Engineer: The target is the N-terminal RCK domain of Ktr system potassium uptake protein A from Bacillus subtilis. The site spans several strands and the helices and loops beside them, and the binder is an antibody Fv.

Target sequence: NKQFAVIGLGRFGGSICKELHRMGHEVLAVDINEEKVNAYASYATHAVIANATEENELLSLGIRNFEYVIVAIGANIQASTLTTLLLKELDIPNIWVKAQNYYHHKVLEKIGADRII

Starting design: VH: EVQLVESGGGLVQPGRSLRLSCTASGFKFGWAYIDWVRQAPGKGLEWVAEIRGSLYNYHTEYAESVKGRFTISRDDSKSIVYLQMNSLRTEDTALYYCTRANRPGPLYVIRPDGPVWGKGTTVTVSS VL: DIQMTQSPSSVSASVGDRVTITCRASQSISSNLNWYQQKPGKAPKLLIYKASSLQSGVPSRFSGSGSGTDFTLTISSLQPEDFASYFCQQFYSDPLTFGGGTKVEME

Folding the sequences together gives this model.
């Protein structure tokens, strides 16, 4: 079993948390919205309210200790892009990002996301 | 069911040692921060020590009043946290609680059951 | 260390009263403050987390407000089970520190 971080707890990110939990993995679940964090708290090892676009908050999460980080931030393309850039600068080995459209996908490729969904 | 159970309290003379244990059950222990908080008779709450989880390299912190005398440690395989209390003083007399903290650093971990506190174990340091 | 100054130290009140308790931090702690209730012989119980968020299972008559250095716990209509001591606690930085407590007692 492995350790995953999931940033963004909308429909896609929440589903990933449930799946990883069911598989027996340890999951750090993160969203800026308290209600979304509450909704998924029982499907995560830690469910934390944090702004992933703030580097100091990413560091407080212990994010550097994760081999896999999934960026599932929904409609806010700017936040998704900035979070991905910060994770890349923090040398996260496997950054998986949900793309919202073709242009977003191309930007994530340029930043160096390891998988774009 | 999430529980923390403290044990090891008792009556000891000043200068002696005691080891408290905090046994956890009902949750994934390895990432949790565990704190010791004490309450002297008729007084308020005083944070004593904290040990972080595996994501944070088991970093420990101590209140200045106990630094150098108390050592917090954990055994994740048994889900136990220990507080080794050396060179006890009369002012260490208190009810000692262990608690599962809802934090990494200044962030807040939301849990369905909230923070968890044990019932405490009493330490009395008297001649 | 961040000092938490809590006031009043005690209040005498009747069922139905509105009770207000304050905490002041010696430096800004953002919203990183919890409020606890403690009855004699019992462990503290969390009421409010992150200054204003109501913990699951806590009655809506409890509310919290504030950020930075000044924080308030309000009980909108005191009930018999609310006679207890109340503590604030900052979690902005180590060492974690508590306010001195406020005892709410029947007049």
């Amino acid at each position: 079993n492995k350790q995953f971080a999931v940033i963004g707890l909308g429909r896609f990110g929440g589903s990933i948390c449930k799946e990883l939990h069911r598989m027996g993995h340890e999951v750090l679940a993160v969203d800026i919205n308290e209600e979304k964090v509450n909704a998924y708290a029982s499907y995560a090892t830690h469910a934390v309210i944090a702004n992933a676009t703030e580097e100091n908050e990413l560091l407080s999460l212990g994010i550097r200790n994760f081999e896999y980080v999934i960026v599932a931030i929904g409609a806010n393309i700017q936040a998704s892009t900035l979070t991905t850039l910060l994770l890349k600068e923090l040398d996260i080995p496997n950054i998986w990002v949900k793309a919202q459209n073709y242009y977003h996908h191309k930007v994530l490729e340029k930043i160096g996301a390891d998988r774009i969904i | 069911e999430v529980q923390l159970v403290e044990s090891g309290g008792g009556l000891v003379q000043p200068g002696r040692s005691l080891r408290l244990s905090c046994t956890a059950s009902g949750f994934k222990f390895g990432w949790a921060y565990i704190d010791w908080v004490r309450q002297a008779p008729g007084k308020g709450l005083e944070w004593v020590a904290e040990i972080r989880g595996s994501l944070y390299n088991y970093h420990t912190e101590y209140a200045e009043s106990v630094k150098g005398r108390f050592t917090i440690s954990r055994d994740d395989s048994k889900s136990i946290v220990y507080l080794q209390m050396n060179s006890l003083r009369t002012e260490d007399t208190a009810l000692y609680y262990c608690t599962r903290a809802n934090r990494p650093g200044p962030l807040y971990v939301i849990r369905p059951d909230g923070p968890v506190w044990g019932k405490g174990t009493t330490v009395t340091v008297s001649s | 260390d961040i000092q938490m100054t809590q006031s009043p130290s005690s209040v005498s009140a009747s069922v139905g009263d509105r009770v207000t308790i304050t905490c002041r931090a010696s430096q800004s702690i953002s919203s990183n403050l919890n409020w606890y209730q403690q009855k004699p012989g019992k462990a503290p119980k969390l009421l409010i987390y992150k200054a204003s968020s109501l913990q699951s299972g806590v009655p809506s008559r409890f509310s919290g407000s504030g950020s930075g250095t000044d924080f308030t716990l309000t009980i909108s209509s005191l009930q018999p089970e609310d006679f207890a001591s109340y503590f604030c606690q900052q979690f902005y930085s180590d060492p974690l520190t508590f306010g001195g407590g406020t005892k709410v007692e029947m007049e």

Analyst: The structures and binding changes discussed here all come from computation, not measurement. H: and L: mark the binder's heavy and light chains, and target residues have no prefix. Numbering is sequential along each chain, following no antibody scheme.

Engineer: In CDR-H3, H:I110 rests against V37, N38 and I49, and its backbone hydrogen-bonds to that of A47. What does H:I110P do?

Analyst: It is predicted to be severely damaging. No reliable pose emerges, but proline lacks an amide hydrogen and constrains the backbone, so it probably disrupts pairing with the target strand.

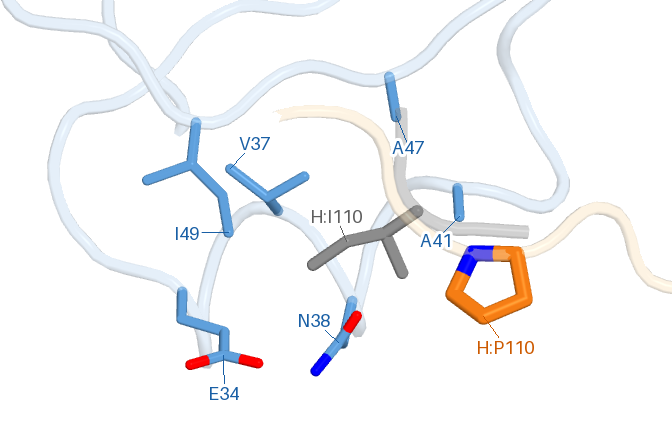
H:I110P beside V37, N38, A47 and I49, with the old side chain gray, the new one orange and target residues blue. Here and below, any dashes link polar atoms that lie close in one sampled model; the text goes by what most predictions agree on, which may be fewer bonds.

Engineer: And H:I110F, against the same V37, N38 and I49?

Analyst: That too is predicted to be severely damaging, and the binder's placement is uncertain. The space between helix and strand may be too tight for a ring.

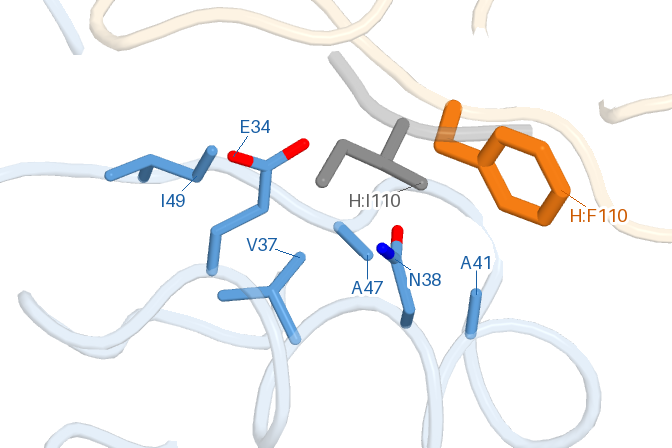
H:I110F with target V37, N38, A47 and I49.

Engineer: L:K50 in CDR-L2 only grazes I49. How does L:K50V fare?

Analyst: The variant is predicted to be damaging. Valine makes no lasting target contact, and framework residue L:Y49 loses its hydrogen bond to E34. Reach toward I49 may matter, though heavy-chain contacts shift as well.

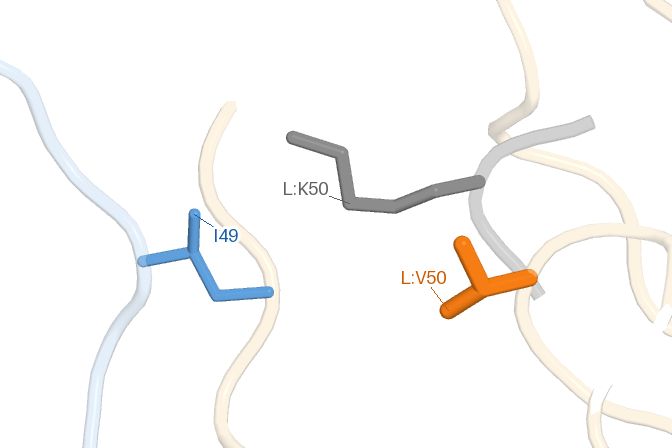
L:K50V with target I49.

Engineer: H:W31 in CDR-H1 lies across Q3, E26, V27, L28, T45, H46 and F66, hydrogen-bonding to E26. What about H:W31Y?

Analyst: Tyrosine is predicted to be highly damaging. With no trustworthy pose, contacts cannot explain why. One possibility is that its hydroxyl would be buried without a partner in this partly nonpolar patch.

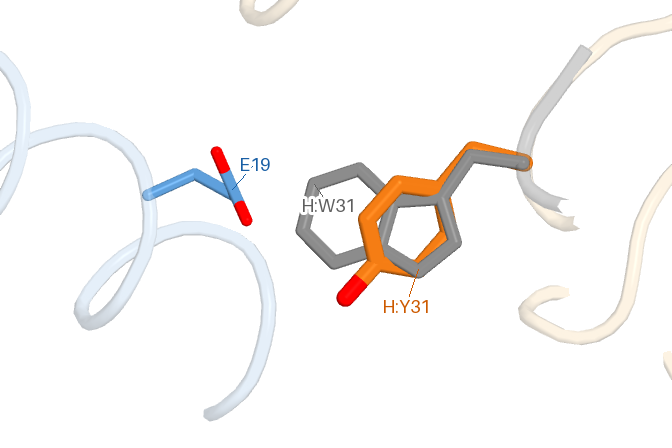
H:W31Y with target E19, the old binder laid onto the new pose.

Engineer: H:L107 in CDR-H3 sits among V48, A50, E57, S60 and L61. What follows from H:L107T?

Analyst: The predicted effect is strongly damaging. Threonine keeps V48, A50 and L61 but no longer reaches E57 or S60. Hydrogen bonds from H:W31 to E26 and H:Y56 to the L61 backbone disappear, although H:R103 picks up S60. A shorter, polar side chain probably fills this largely hydrophobic spot poorly.

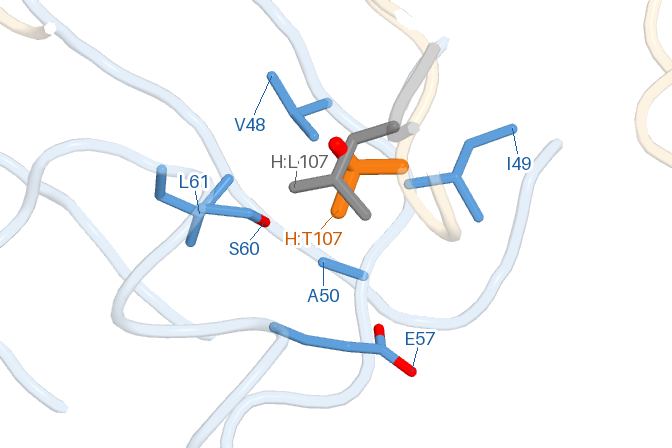
H:L107T among target V48, A50, E57, S60 and L61.

Engineer: Back at H:I110, with its contacts to V37, N38 and I49, what does H:I110V give?

Analyst: It is predicted to be advantageous and becomes the current lead. Valine retains those contacts and the backbone bond to A47, while neighboring H:V109 now meets V48. Given proline and phenylalanine, the likely preference is a compact, beta-branched residue that lets the loop settle along the strand.

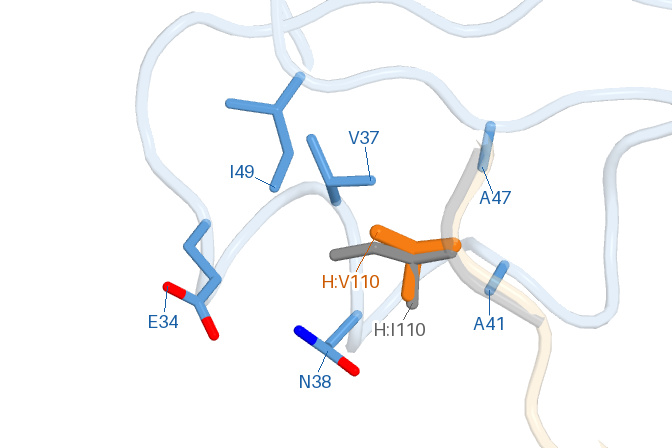
H:I110V beside target V37, N38, A47 and I49.

Engineer: On that lead, what if L:K50, with its glancing touch on I49, takes the edit L:K50Y?

Analyst: This is predicted to be tolerated, without a gain, so lysine stays. The ring leans on I49, consistent with a need for more reach than valine offers. However, H:Y108 loses its backbone bond to I49, and gains and losses may cancel.

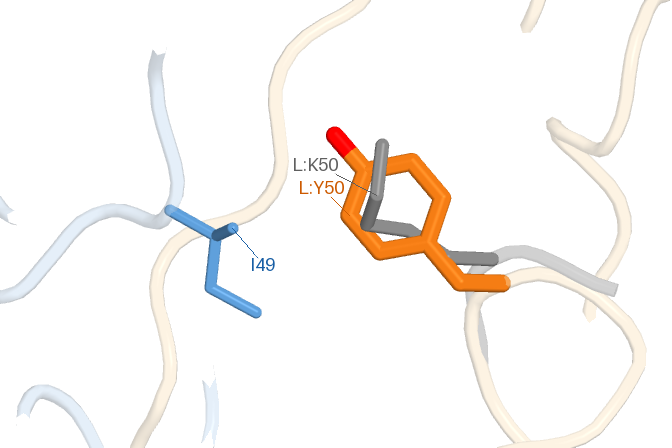
L:K50Y next to target I49.

Engineer: H:P104 in CDR-H3 just brushes S60 and L61. How does H:P104M compare?

Analyst: Methionine is predicted to be strongly advantageous, and it joins H:I110V in the current lead. It nestles against H46 and L61. In CDR-H2, H:L55 gains packing against N65, and H:Y56 trades G62 for S60. The long, flexible side chain plausibly fills nonpolar space that proline leaves empty, though freeing the backbone could also contribute.

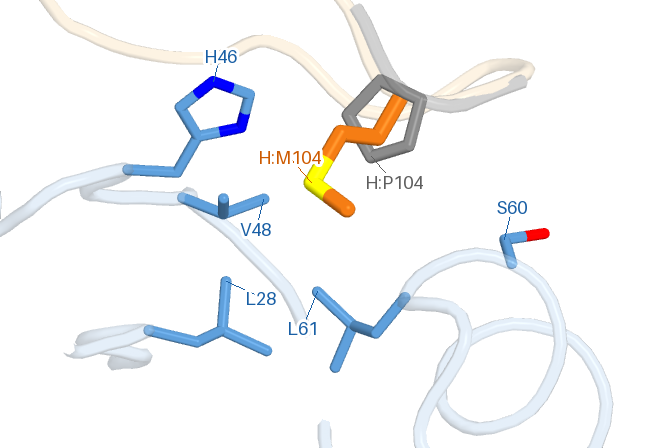
H:P104M with target L28, H46, V48, S60 and L61.

Engineer: L:S53 in CDR-L2 hydrogen-bonds to E34, on a target helix. What happens with L:S53Y?

Analyst: Predicted binding is about unchanged, so the edit is tolerated but not kept. Tyrosine lies against E34 in place of the hydrogen bond, and the H:Y108 backbone bond to I49 drops out. The serine's bond appears replaceable.

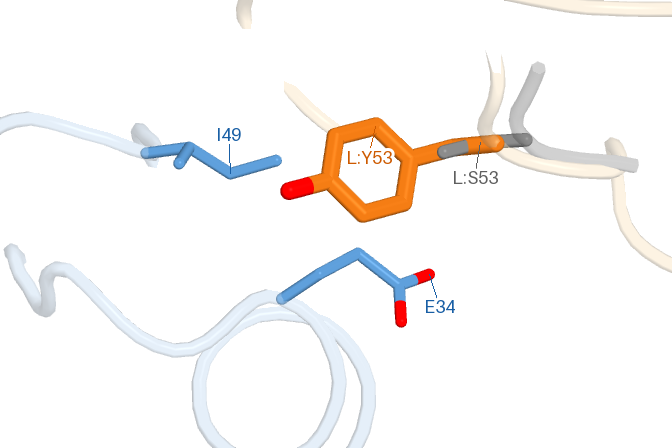
L:S53Y with target E34 and I49.

Engineer: H:R111 in CDR-H3 hydrogen-bonds to the target histidine H46. And H:R111Y?

Analyst: That edit is predicted to be advantageous and is carried into the current lead. Tyrosine still hydrogen-bonds to H46 and now also packs against it. Meanwhile L:K50 settles onto I49, and L:Y49 lets go of E34. The benefit probably comes from setting a ring against the histidine.

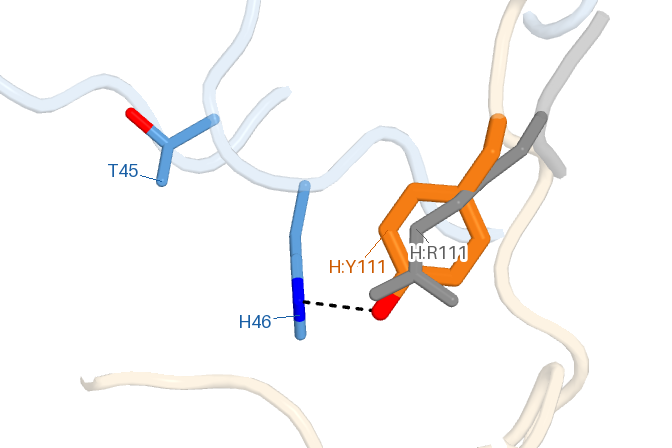
H:R111Y beside target T45 and H46.

Engineer: H:Y111 now has both packing and a hydrogen bond with H46. What does removing the hydroxyl through H:Y111F do?

Analyst: The change is predicted to be tolerated, leaving the current lead as it is. Phenylalanine stays against H46 without the hydrogen bond, which suggests that the ring matters more than the hydroxyl.

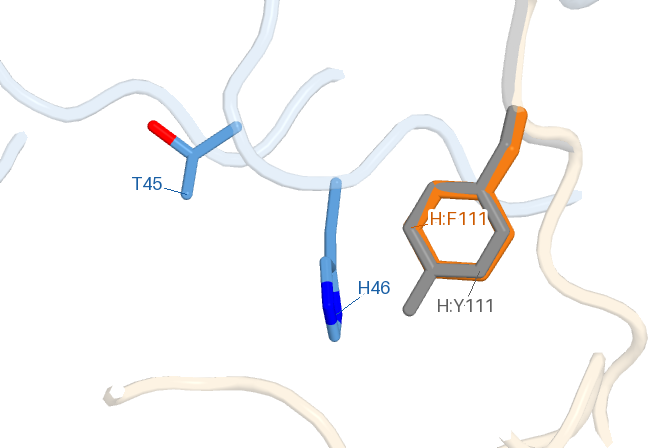
H:Y111F beside target T45 and H46.

Engineer: Next door, H:P112 rests on A41 and S42. How about H:P112L?

Analyst: Leucine there is predicted to be damaging. It touches S42 but misses A41, and L:K50 comes away from I49. Proline's compact, rigid ring may both fit this target loop and hold CDR-H3 in shape.

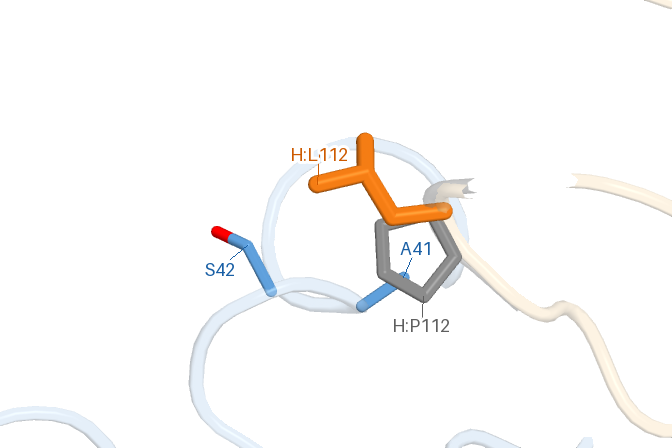
H:P112L with target A41 and S42.

Engineer: H:W31 still covers Q3, E26, V27, L28, T45, H46 and F66, though without its E26 hydrogen bond in the current lead. What comes of H:W31L?

Analyst: A damaging effect is predicted. Leucine keeps E26 and T45 and hydrogen-bonds through its backbone to H46, but gives up Q3, V27, L28 and F66. It seems too small to cover this broad surface.

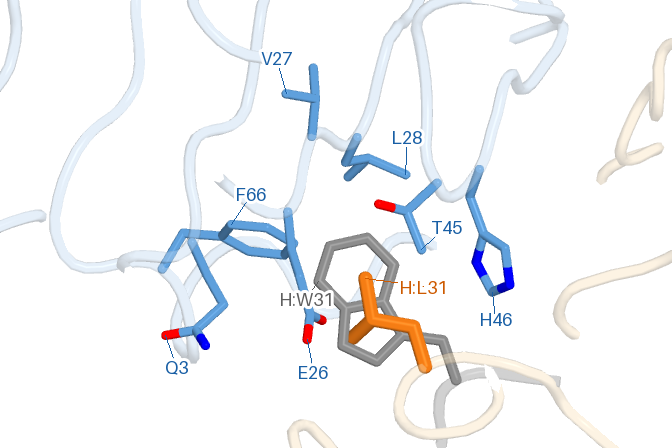
H:W31L among target Q3, E26, V27, L28, T45, H46 and F66.

Engineer: Returning to H:Y111 and its hold on H46, what is the effect of H:Y111S?

Analyst: It is predicted to be damaging. Serine loses H46 and only skims A41, and the backbone bond between H:Y108 and I49 goes too. A hydroxyl on so short a side chain apparently cannot stand in for the ring.

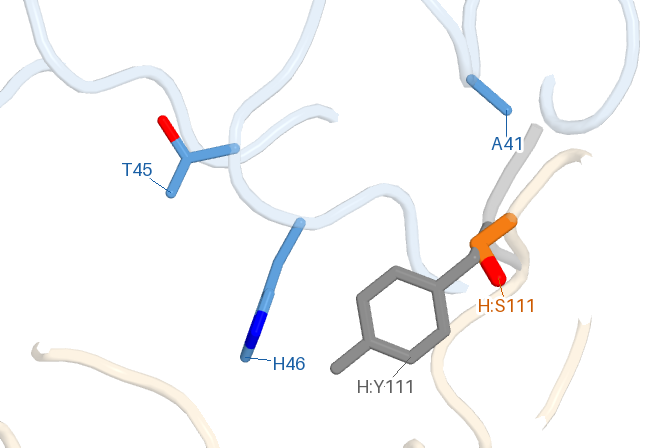
H:Y111S with target A41, T45 and H46.

Engineer: H:P106 in CDR-H3 makes marginal contact with S60. Where does H:P106S land?

Analyst: Level with the current lead: it is predicted to be tolerated and is not adopted. Serine touches S60 just as lightly, so this position probably contributes little directly.

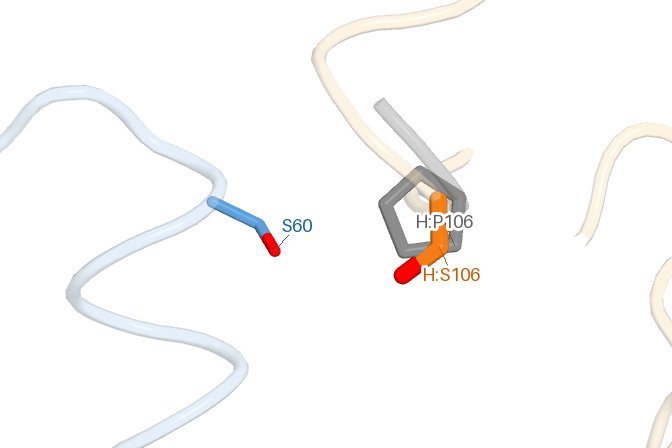
H:P106S near target S60.

Engineer: And H:W31F, where tryptophan spans the patch around L28, H46 and F66?

Analyst: Phenylalanine is predicted to be tolerated, with no advantage, so tryptophan remains. It reaches all the same target residues. A broad aromatic face seems sufficient, which points to the hydroxyl as tyrosine's problem, although that variant comes from an earlier lead.

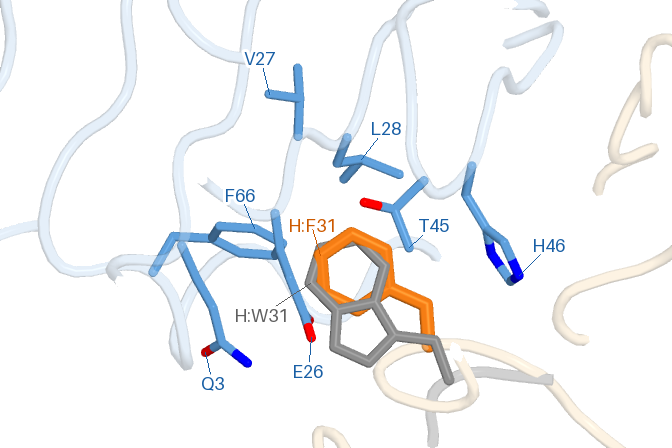
H:W31F among target Q3, E26, V27, L28, T45, H46 and F66.

Engineer: Which design is best overall?

Analyst: The one carrying H:I110V, H:P104M and H:R111Y. It is predicted to bind far better than the start, with a confidently modelled interface.

Its sequence is: VH: EVQLVESGGGLVQPGRSLRLSCTASGFKFGWAYIDWVRQAPGKGLEWVAEIRGSLYNYHTEYAESVKGRFTISRDDSKSIVYLQMNSLRTEDTALYYCTRANRMGPLYVVYPDGPVWGKGTTVTVSS VL: DIQMTQSPSSVSASVGDRVTITCRASQSISSNLNWYQQKPGKAPKLLIYKASSLQSGVPSRFSGSGSGTDFTLTISSLQPEDFASYFCQQFYSDPLTFGGGTKVEME

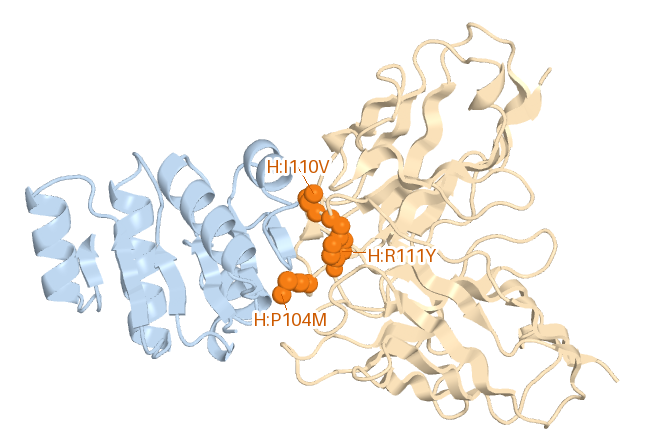
The whole final complex, with the target pale blue, the binder pale orange and side chains that differ from the start as orange spheres.

Engineer: So what does this target want from a binder?

Analyst: The predictions favor a CDR-H3 that pairs with the target strand, backbone to backbone, from H:Y108 to I49 and from H:V110 to A47. Around that pairing they favor a long hydrophobic side chain at H:104 reaching H46 and L61, leucine at H:107, compact valine at H:110, an aromatic ring at H:111 against H46, and proline at H:112. In CDR-H1, tryptophan or phenylalanine at H:31 covers the broad neighboring patch. H:106 and L:53 look more permissive, and L:50 accepts lysine or tyrosine.

They disfavor proline or a bulky ring at H:110, small polar residues at H:107 and H:111, tyrosine or leucine at H:31, leucine at H:112, and valine at L:50.